Reading the interface of a minibinder against a Streptomyces kinase

An arginine stood out at this site, offering a binder both a long, charged side chain and the open backbone edge of the strand that carried it. It belonged to the target, a serine/threonine protein kinase from Streptomyces.

Target sequence: MLSSLGLSRSSRTPAGARPDTGPARPGPPEQPRTDSRCGPELSAPQGLEAQTCVLVSEGRTWGRSYYRNTSGRALDAVLTVMGPAGRTVQIRCAVAAGDEPGLCETPRGESAGAPDAYSAVAEFAVPDDEGRLLLRSGSNSPAPAGG

Starting design, a minibinder of 94 residues: MKLEDYDIEELKELEERREENLKKTREVIIRYGDIEVTLELIEDEDGVGKLEITIEKNGKELSPFRNEPITKEDFLETIQENIEYIYELIEELQ

Here is the predicted structure of the unmutated complex.
């Protein structure tokens, strides 16, 4: 059964390849709208800032956490998106010790409900045996209606 | 410094480096009902990437372990392209 999971390997044309063999006229990229629902930016005293969002674009929903890690050590980030009907996608991202902004992002899935039925939570931890949590950043902050 | 305070140029630079950030992903877990599918990118001693897939129901492993070649560049995209199919497989395993 598992040997026939039927997963397709992502196939990438080498850099410089044209998009396809059709006419060479892809127009200028249209800007697809990406809607976001974000929680507050949070900070940890050890030197970590993060903000976590649910994103929606072109009928797909996913999670993204923006972060800046100034703690001087590499961290693990676990980002979980909980969707309607009990579907959950969780991803682990390596967070480098550099202080430049970074992001962690789940795969995009077909939207299965209203965007406010999704939530995203990012948890940043020390990558040791104890896994001490430094910061938990969620997308479902209360916001004033009409806000 | 708060992320909300970054100027537009910093946010554009982050978006441009998005793909480099996504290559740091090593594990995706997909859950529905009682089934959990874990997909891991494991590098061997020679730096060759392998996709390992584990399926569990209520914490008990159901499936033989699988290893297939994959690059870190293809890891997340492959999962994204197959995520609806993975949910269908999970449903069949209930």

Every structure and binding outcome here came from computation, and none from experiment.

In the starting model, the binder's first strand paired with that edge, its E27, I29 and R31 making backbone hydrogen bonds to target R92, Q90 and T88. The binder's first helix lay across target Y66 and the stretch from E100 to E105. Its second helix met target R87, the loop around P107 and the segment from L5 to R9. In each round, a script made substitutions in the best design so far, called the reference.

Round 1. With K to Y at position 24 and E to R at position 81, the binder was predicted to bind less tightly. K24, in the first helix, had brushed target R92, A94 and A96, and E81, in the second, had grazed target S10. Neither replacement held a steady contact. Binder N82 also lost its packing against target L7, which may have contributed, though binder Y32 gained target A85. The starting design remained the reference.

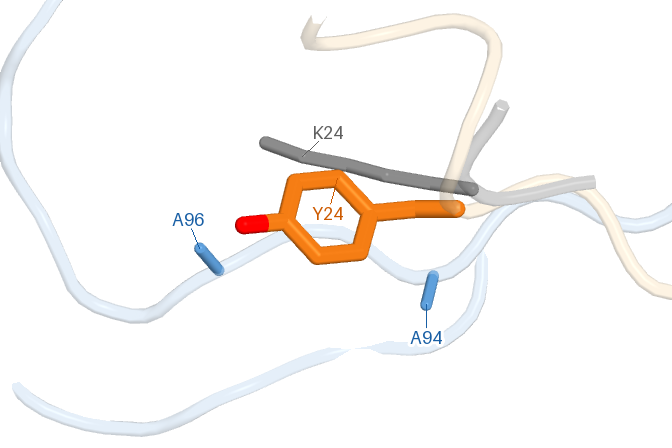
K to Y at position 24 near target A94 and A96, with the old side chain gray, the new one orange and target residues blue. Each close-up shows one of several predicted models, with close polar atoms joined by dashes; the text counts only contacts that most of the models share.

Round 2. The variant with L to F at position 14, E to L at position 15 and E to I at position 27 was a far weaker predicted binder than the reference. In the first helix, L14 had nestled against target Y66, P101, G102 and L103, whereas F14 only skimmed P101. Binder L15 picked up target G102 and L103, and I27 kept the backbone bond to target R92, but the pose shifted and binder R18 lost its salt bridge to target E105. The aromatic ring may have fitted poorly where leucine had sat. The variant was dropped.

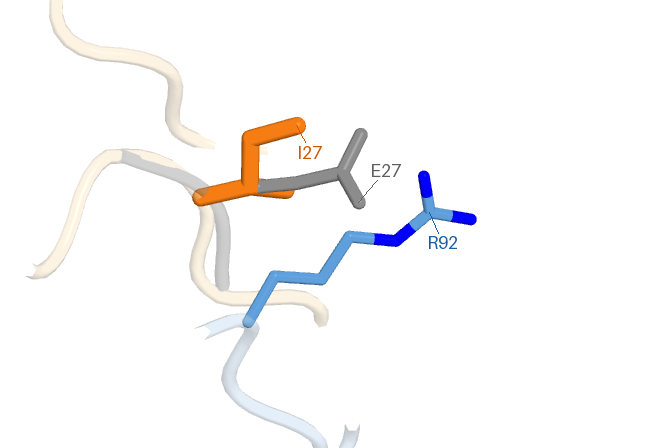
E to I at position 27, beside target R92.

Round 3. Given K to M at position 24 and I to D at position 70, the variant was expected to fall far short of the reference. M24 kept only a glancing contact with target A94, and loop position 70 had no steady partner before or after. The binder shifted, losing the packing of its I53 and N82 against target L5 and L7. The local contacts did not explain that movement, and neither substitution was kept.

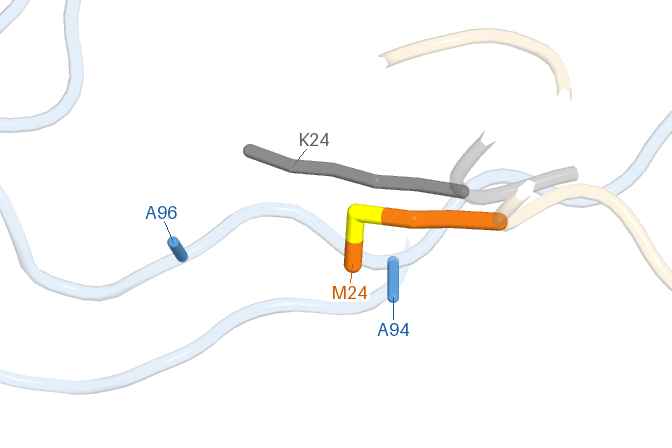
K to M at position 24, with target A94 and A96.

Round 4. For this binder, E to Q at position 4 with I to E at position 79 greatly hindered predicted binding. Q4, in the opening loop, reached target C38, Q51 and Y66, where E4 had held nothing, and E79 pressed closer to target P107. However, the pose moved, and hydrogen bonds from binder R31 and E84 to target Q90 and E110 disappeared. Placing a charge against a nonpolar proline may have been costly. The reference stood.

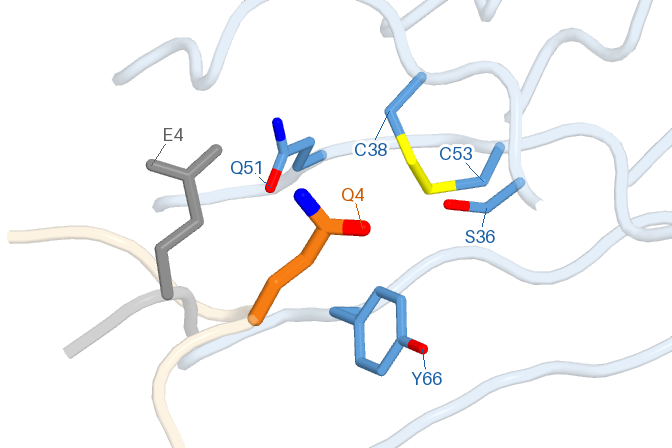
E to Q at position 4 near target C38, Q51 and Y66, with the old binder laid onto the new pose.

Round 5. With L to E at position 3 and E to D at position 81, the modelled binder appeared to bind about as tightly. E3 preserved leucine's packing against target Y66 and added a salt bridge to target R64, while D81 turned a faint touch on target S10 into a hydrogen bond. Polar groups must shed water to pair, which perhaps cancelled the gain. Neither was carried forward.

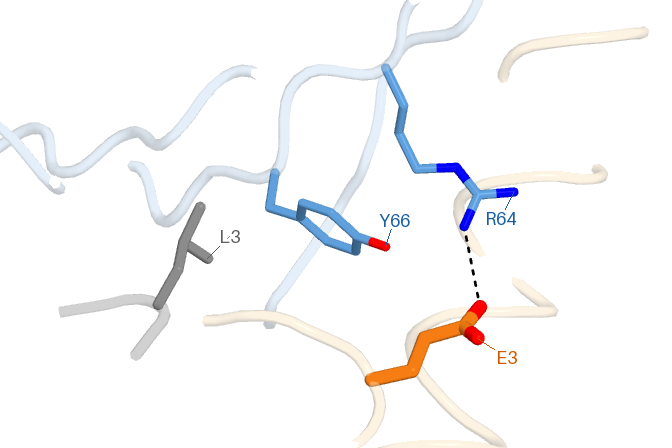
L to E at position 3 beside target R64 and Y66, with the old binder laid onto the new pose.

Round 6. The variant with I to E at position 70 and L to F at position 76, set against the reference, was computed to be a roughly equivalent binder. Position 70 still had no steady partner. In the second helix, L76 had rested on target P107, and the larger F76 also covered I91 and T106, while binder N82 lost target L7. Broader coverage brought no net advantage, so the reference was retained.

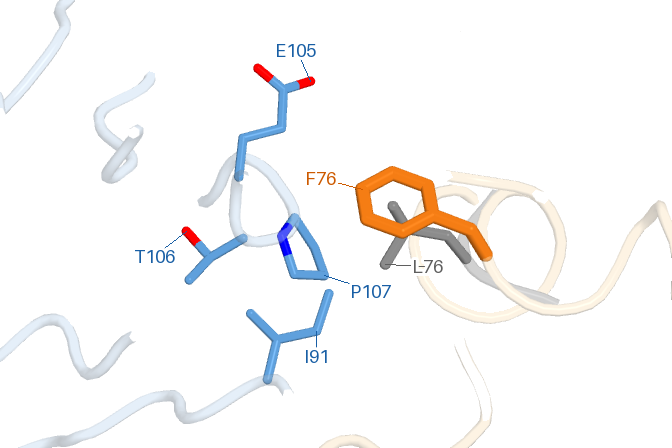
L to F at position 76, among target I91, E105, T106 and P107.

Round 7. Given E to Y at position 4 and I to V at position 29, the variant was expected to roughly equal the reference. Y4, like the glutamate, found no lasting contact. V29 kept the bond to target Q90, as made sense for a pairing through backbone atoms. The reference was unchanged.

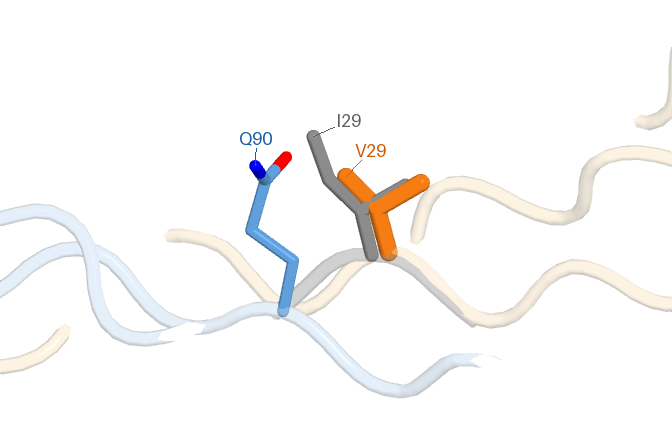
I to V at position 29, opposite target Q90.

Round 8. L to F at position 3 with E to D at position 27 was essentially neutral for predicted binding. Binder position 3 traded target Y66 for E41. In the first strand, D27 kept its backbone bond to target R92 and added packing and a salt bridge there. The charges were complementary, but the pair offered no overall gain and was set aside.

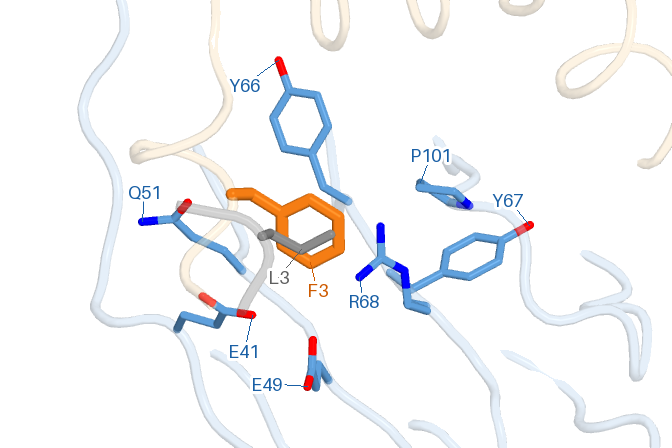
L to F at position 3, with target residues including E41 and Y66.

Round 9. With I to Y at position 29 and E to M at position 84, the binder was predicted to hold the target less tightly. Y29 stayed paired and added packing against target Q90 and R92. In the second helix, M84 still touched target E110 but gave up glutamate's hydrogen bond to that backbone and its salt bridge to target R87. Those losses plausibly outweighed relief from the like charge of E110. Both substitutions were discarded.

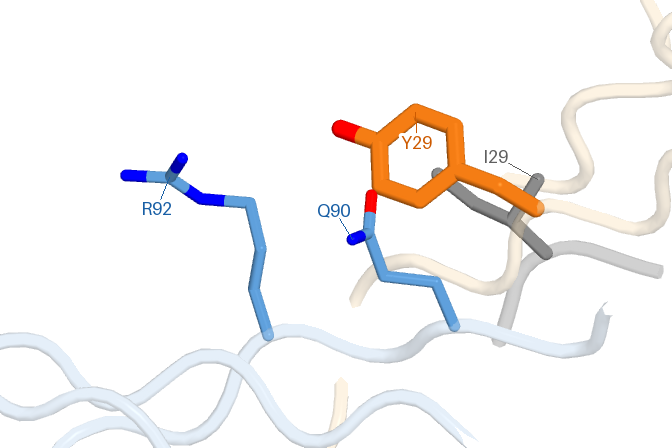
I to Y at position 29, alongside target Q90 and R92.

Round 10. The variant with I to N at position 30 and P to K at position 69 was a far weaker predicted binder and was not kept. I30 had only grazed target T88, and P69, in the fourth strand, had no steady contact. The variant could not be placed reliably on the target, leaving its contacts unknown. One possibility was that the substitutions unsettled the binder's own sheet.

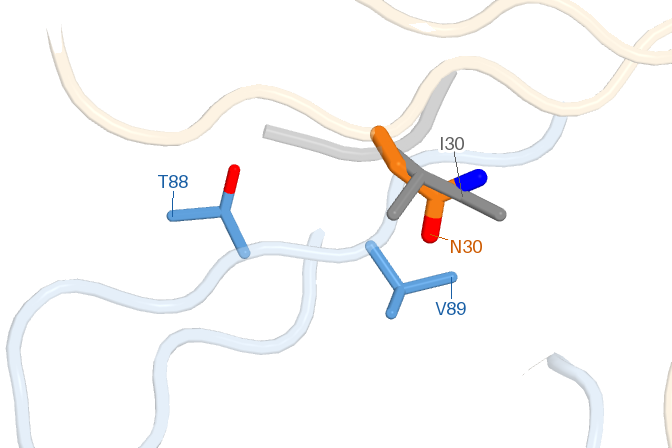
I to N at position 30, with target T88 and V89.

Round 11. Given I to M at position 55 and S to N at position 63, the variant was expected to bind about as well as the reference, which stayed in place. The original residues, in the third strand and a loop, had lightly touched target L2, and neither replacement held on. Those fringe contacts apparently mattered little.

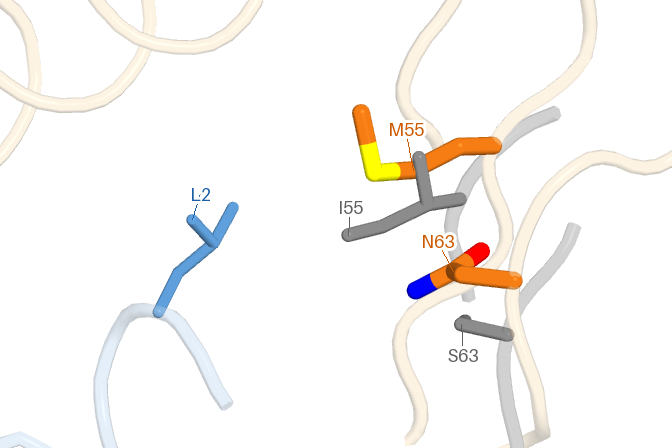
I to M at position 55 and S to N at position 63, near target L2.

Round 12. E to D at position 4 with E to A at position 81 made little difference to computed binding. Position 4 remained unengaged, and alanine gave up only a faint contact with target S10, suggesting that binder E81 was dispensable. Neither substitution was adopted.

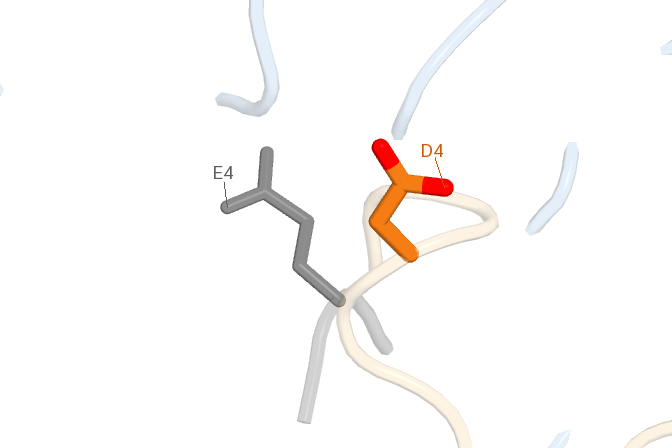
E to D at position 4, with the old binder laid onto the new pose and no target residue close enough to draw.

Round 13. With R to E at position 26, E to P at position 81 and I to N at position 83, the binder was predicted to bind far less tightly. R26 had skimmed target R92, E81 target S10, and I83 target V89 and P107 through G109. No trustworthy pose emerged. Proline lacks the backbone hydrogen that a helix needs, and asparagine removed a nonpolar side chain nearby, so the second helix may have suffered. The variant was rejected.

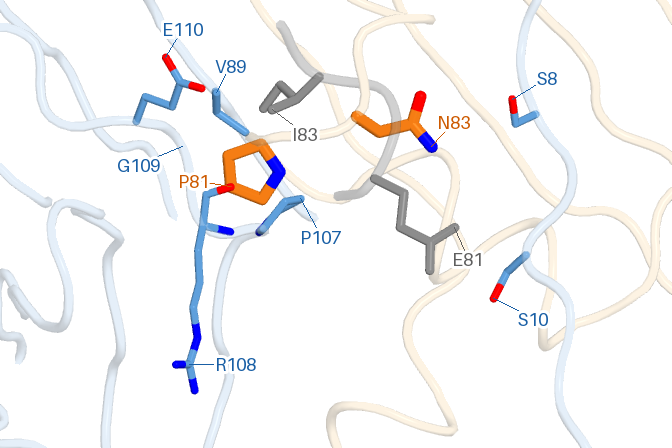
E to P at position 81 and I to N at position 83 near target S10, V89 and P107, with the variant laid onto the earlier design's pose.

Round 14. The variant with R to Y at position 18, E to T at position 77 and E to D at position 81 was modelled as a weaker binder than the reference. In the first helix, R18 had formed a salt bridge with target E105, despite the nearby positive charges of target R64 and R108. Y18 kept the packing against target L103 and hydrogen-bonded to E105, but could not pair charges, which was the likeliest cost. T77 and D81 made no steady contacts. The starting design was still the reference.

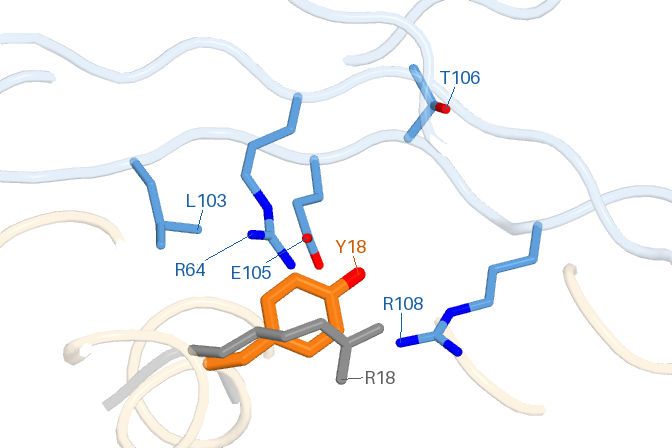
R to Y at position 18, among target R64, L103, E105 and R108.

Round 15. Given E to L at position 4 and Y to W at position 87, the variant was expected to surpass the reference in binding. Unlike the unengaged E4, L4 settled against target E41, E49, A50, Q51, Y66 and Y67, with a backbone hydrogen bond to Q51. In the second helix, W87 kept tyrosine's contact with target R87 and extended to target V89. Both probably buried more nonpolar surface, though their contributions could not be separated. This variant became the reference.

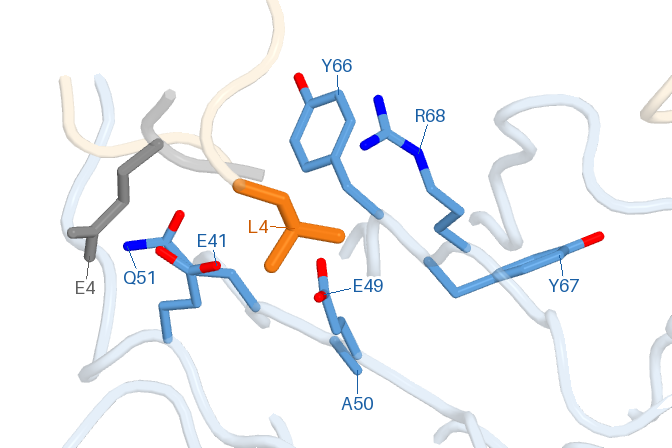
E to L at position 4, with target residues including E41, E49, Q51 and Y66.

Round 16. For this binder, Y to F at position 6, G to Y at position 49 and L to Y at position 76 together helped predicted binding. In the reference, L76 had touched target I91 and P107. Y76 added target E105 and T106, hydrogen-bonding to the former and to the latter's backbone. F6, in the opening loop, kept target R68 and P101 but lost Y66 and a hydrogen bond to Y67, while position 49 still had no steady contact. Comparison with F76 in round 6 suggested a role for the hydroxyl, although the accompanying substitutions differed. All three were kept.

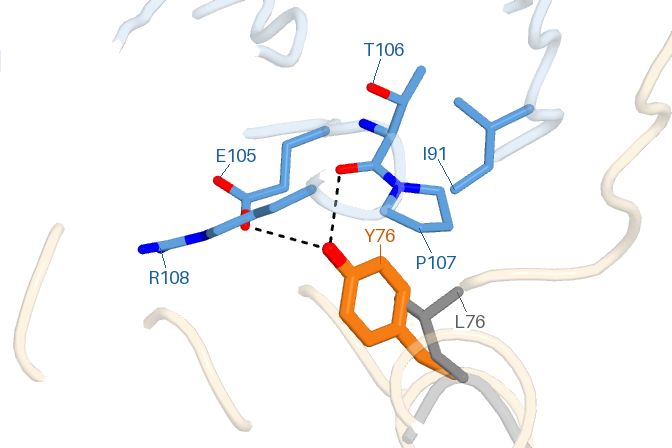
L to Y at position 76, among target I91, E105, T106, P107 and R108.

The best design combined the substitutions of rounds 15 and 16. It was predicted to bind far better than the start, with a confidently modelled interface.

Final design: MKLLDFDIEELKELEERREENLKKTREVIIRYGDIEVTLELIEDEDGVYKLEITIEKNGKELSPFRNEPITKEDFYETIQENIEYIWELIEELQ

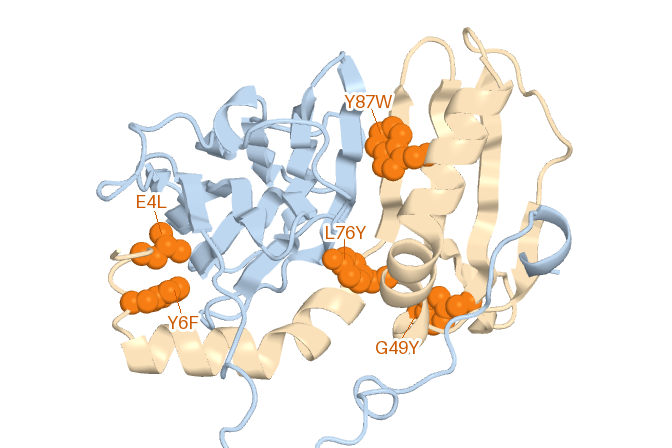
The whole final complex, with the target pale blue, the binder pale orange and side chains that differ from the start as orange spheres.

The predictions favored a binder whose first strand paired with target T88, Q90 and R92, with some freedom of side chain at binder positions 27 and 29. Around that strand, they favored leucine at position 14 against target Y66 and L103, a positive charge at 18 facing target E105, and glutamate at 84 bonding to the backbone of target E110. The gains came with leucine at 4 near target Q51 and Y66, a broad aromatic at 87 over target R87 and V89, and a hydrogen-bonding aromatic at 76 beside target E105 and T106. Binder F6 and Y49 came along with the last of these, and no substitution was tested alone.

The predictions disfavored variants that put a bulky ring at binder position 14, removed the charge at 18 or 84, replaced K24, placed proline in the second helix, or made the isoleucines at 30, 79 or 83 polar. Added contacts, even salt bridges, often left predicted binding no better, and the favored designs extended their packing while preserving the original pose.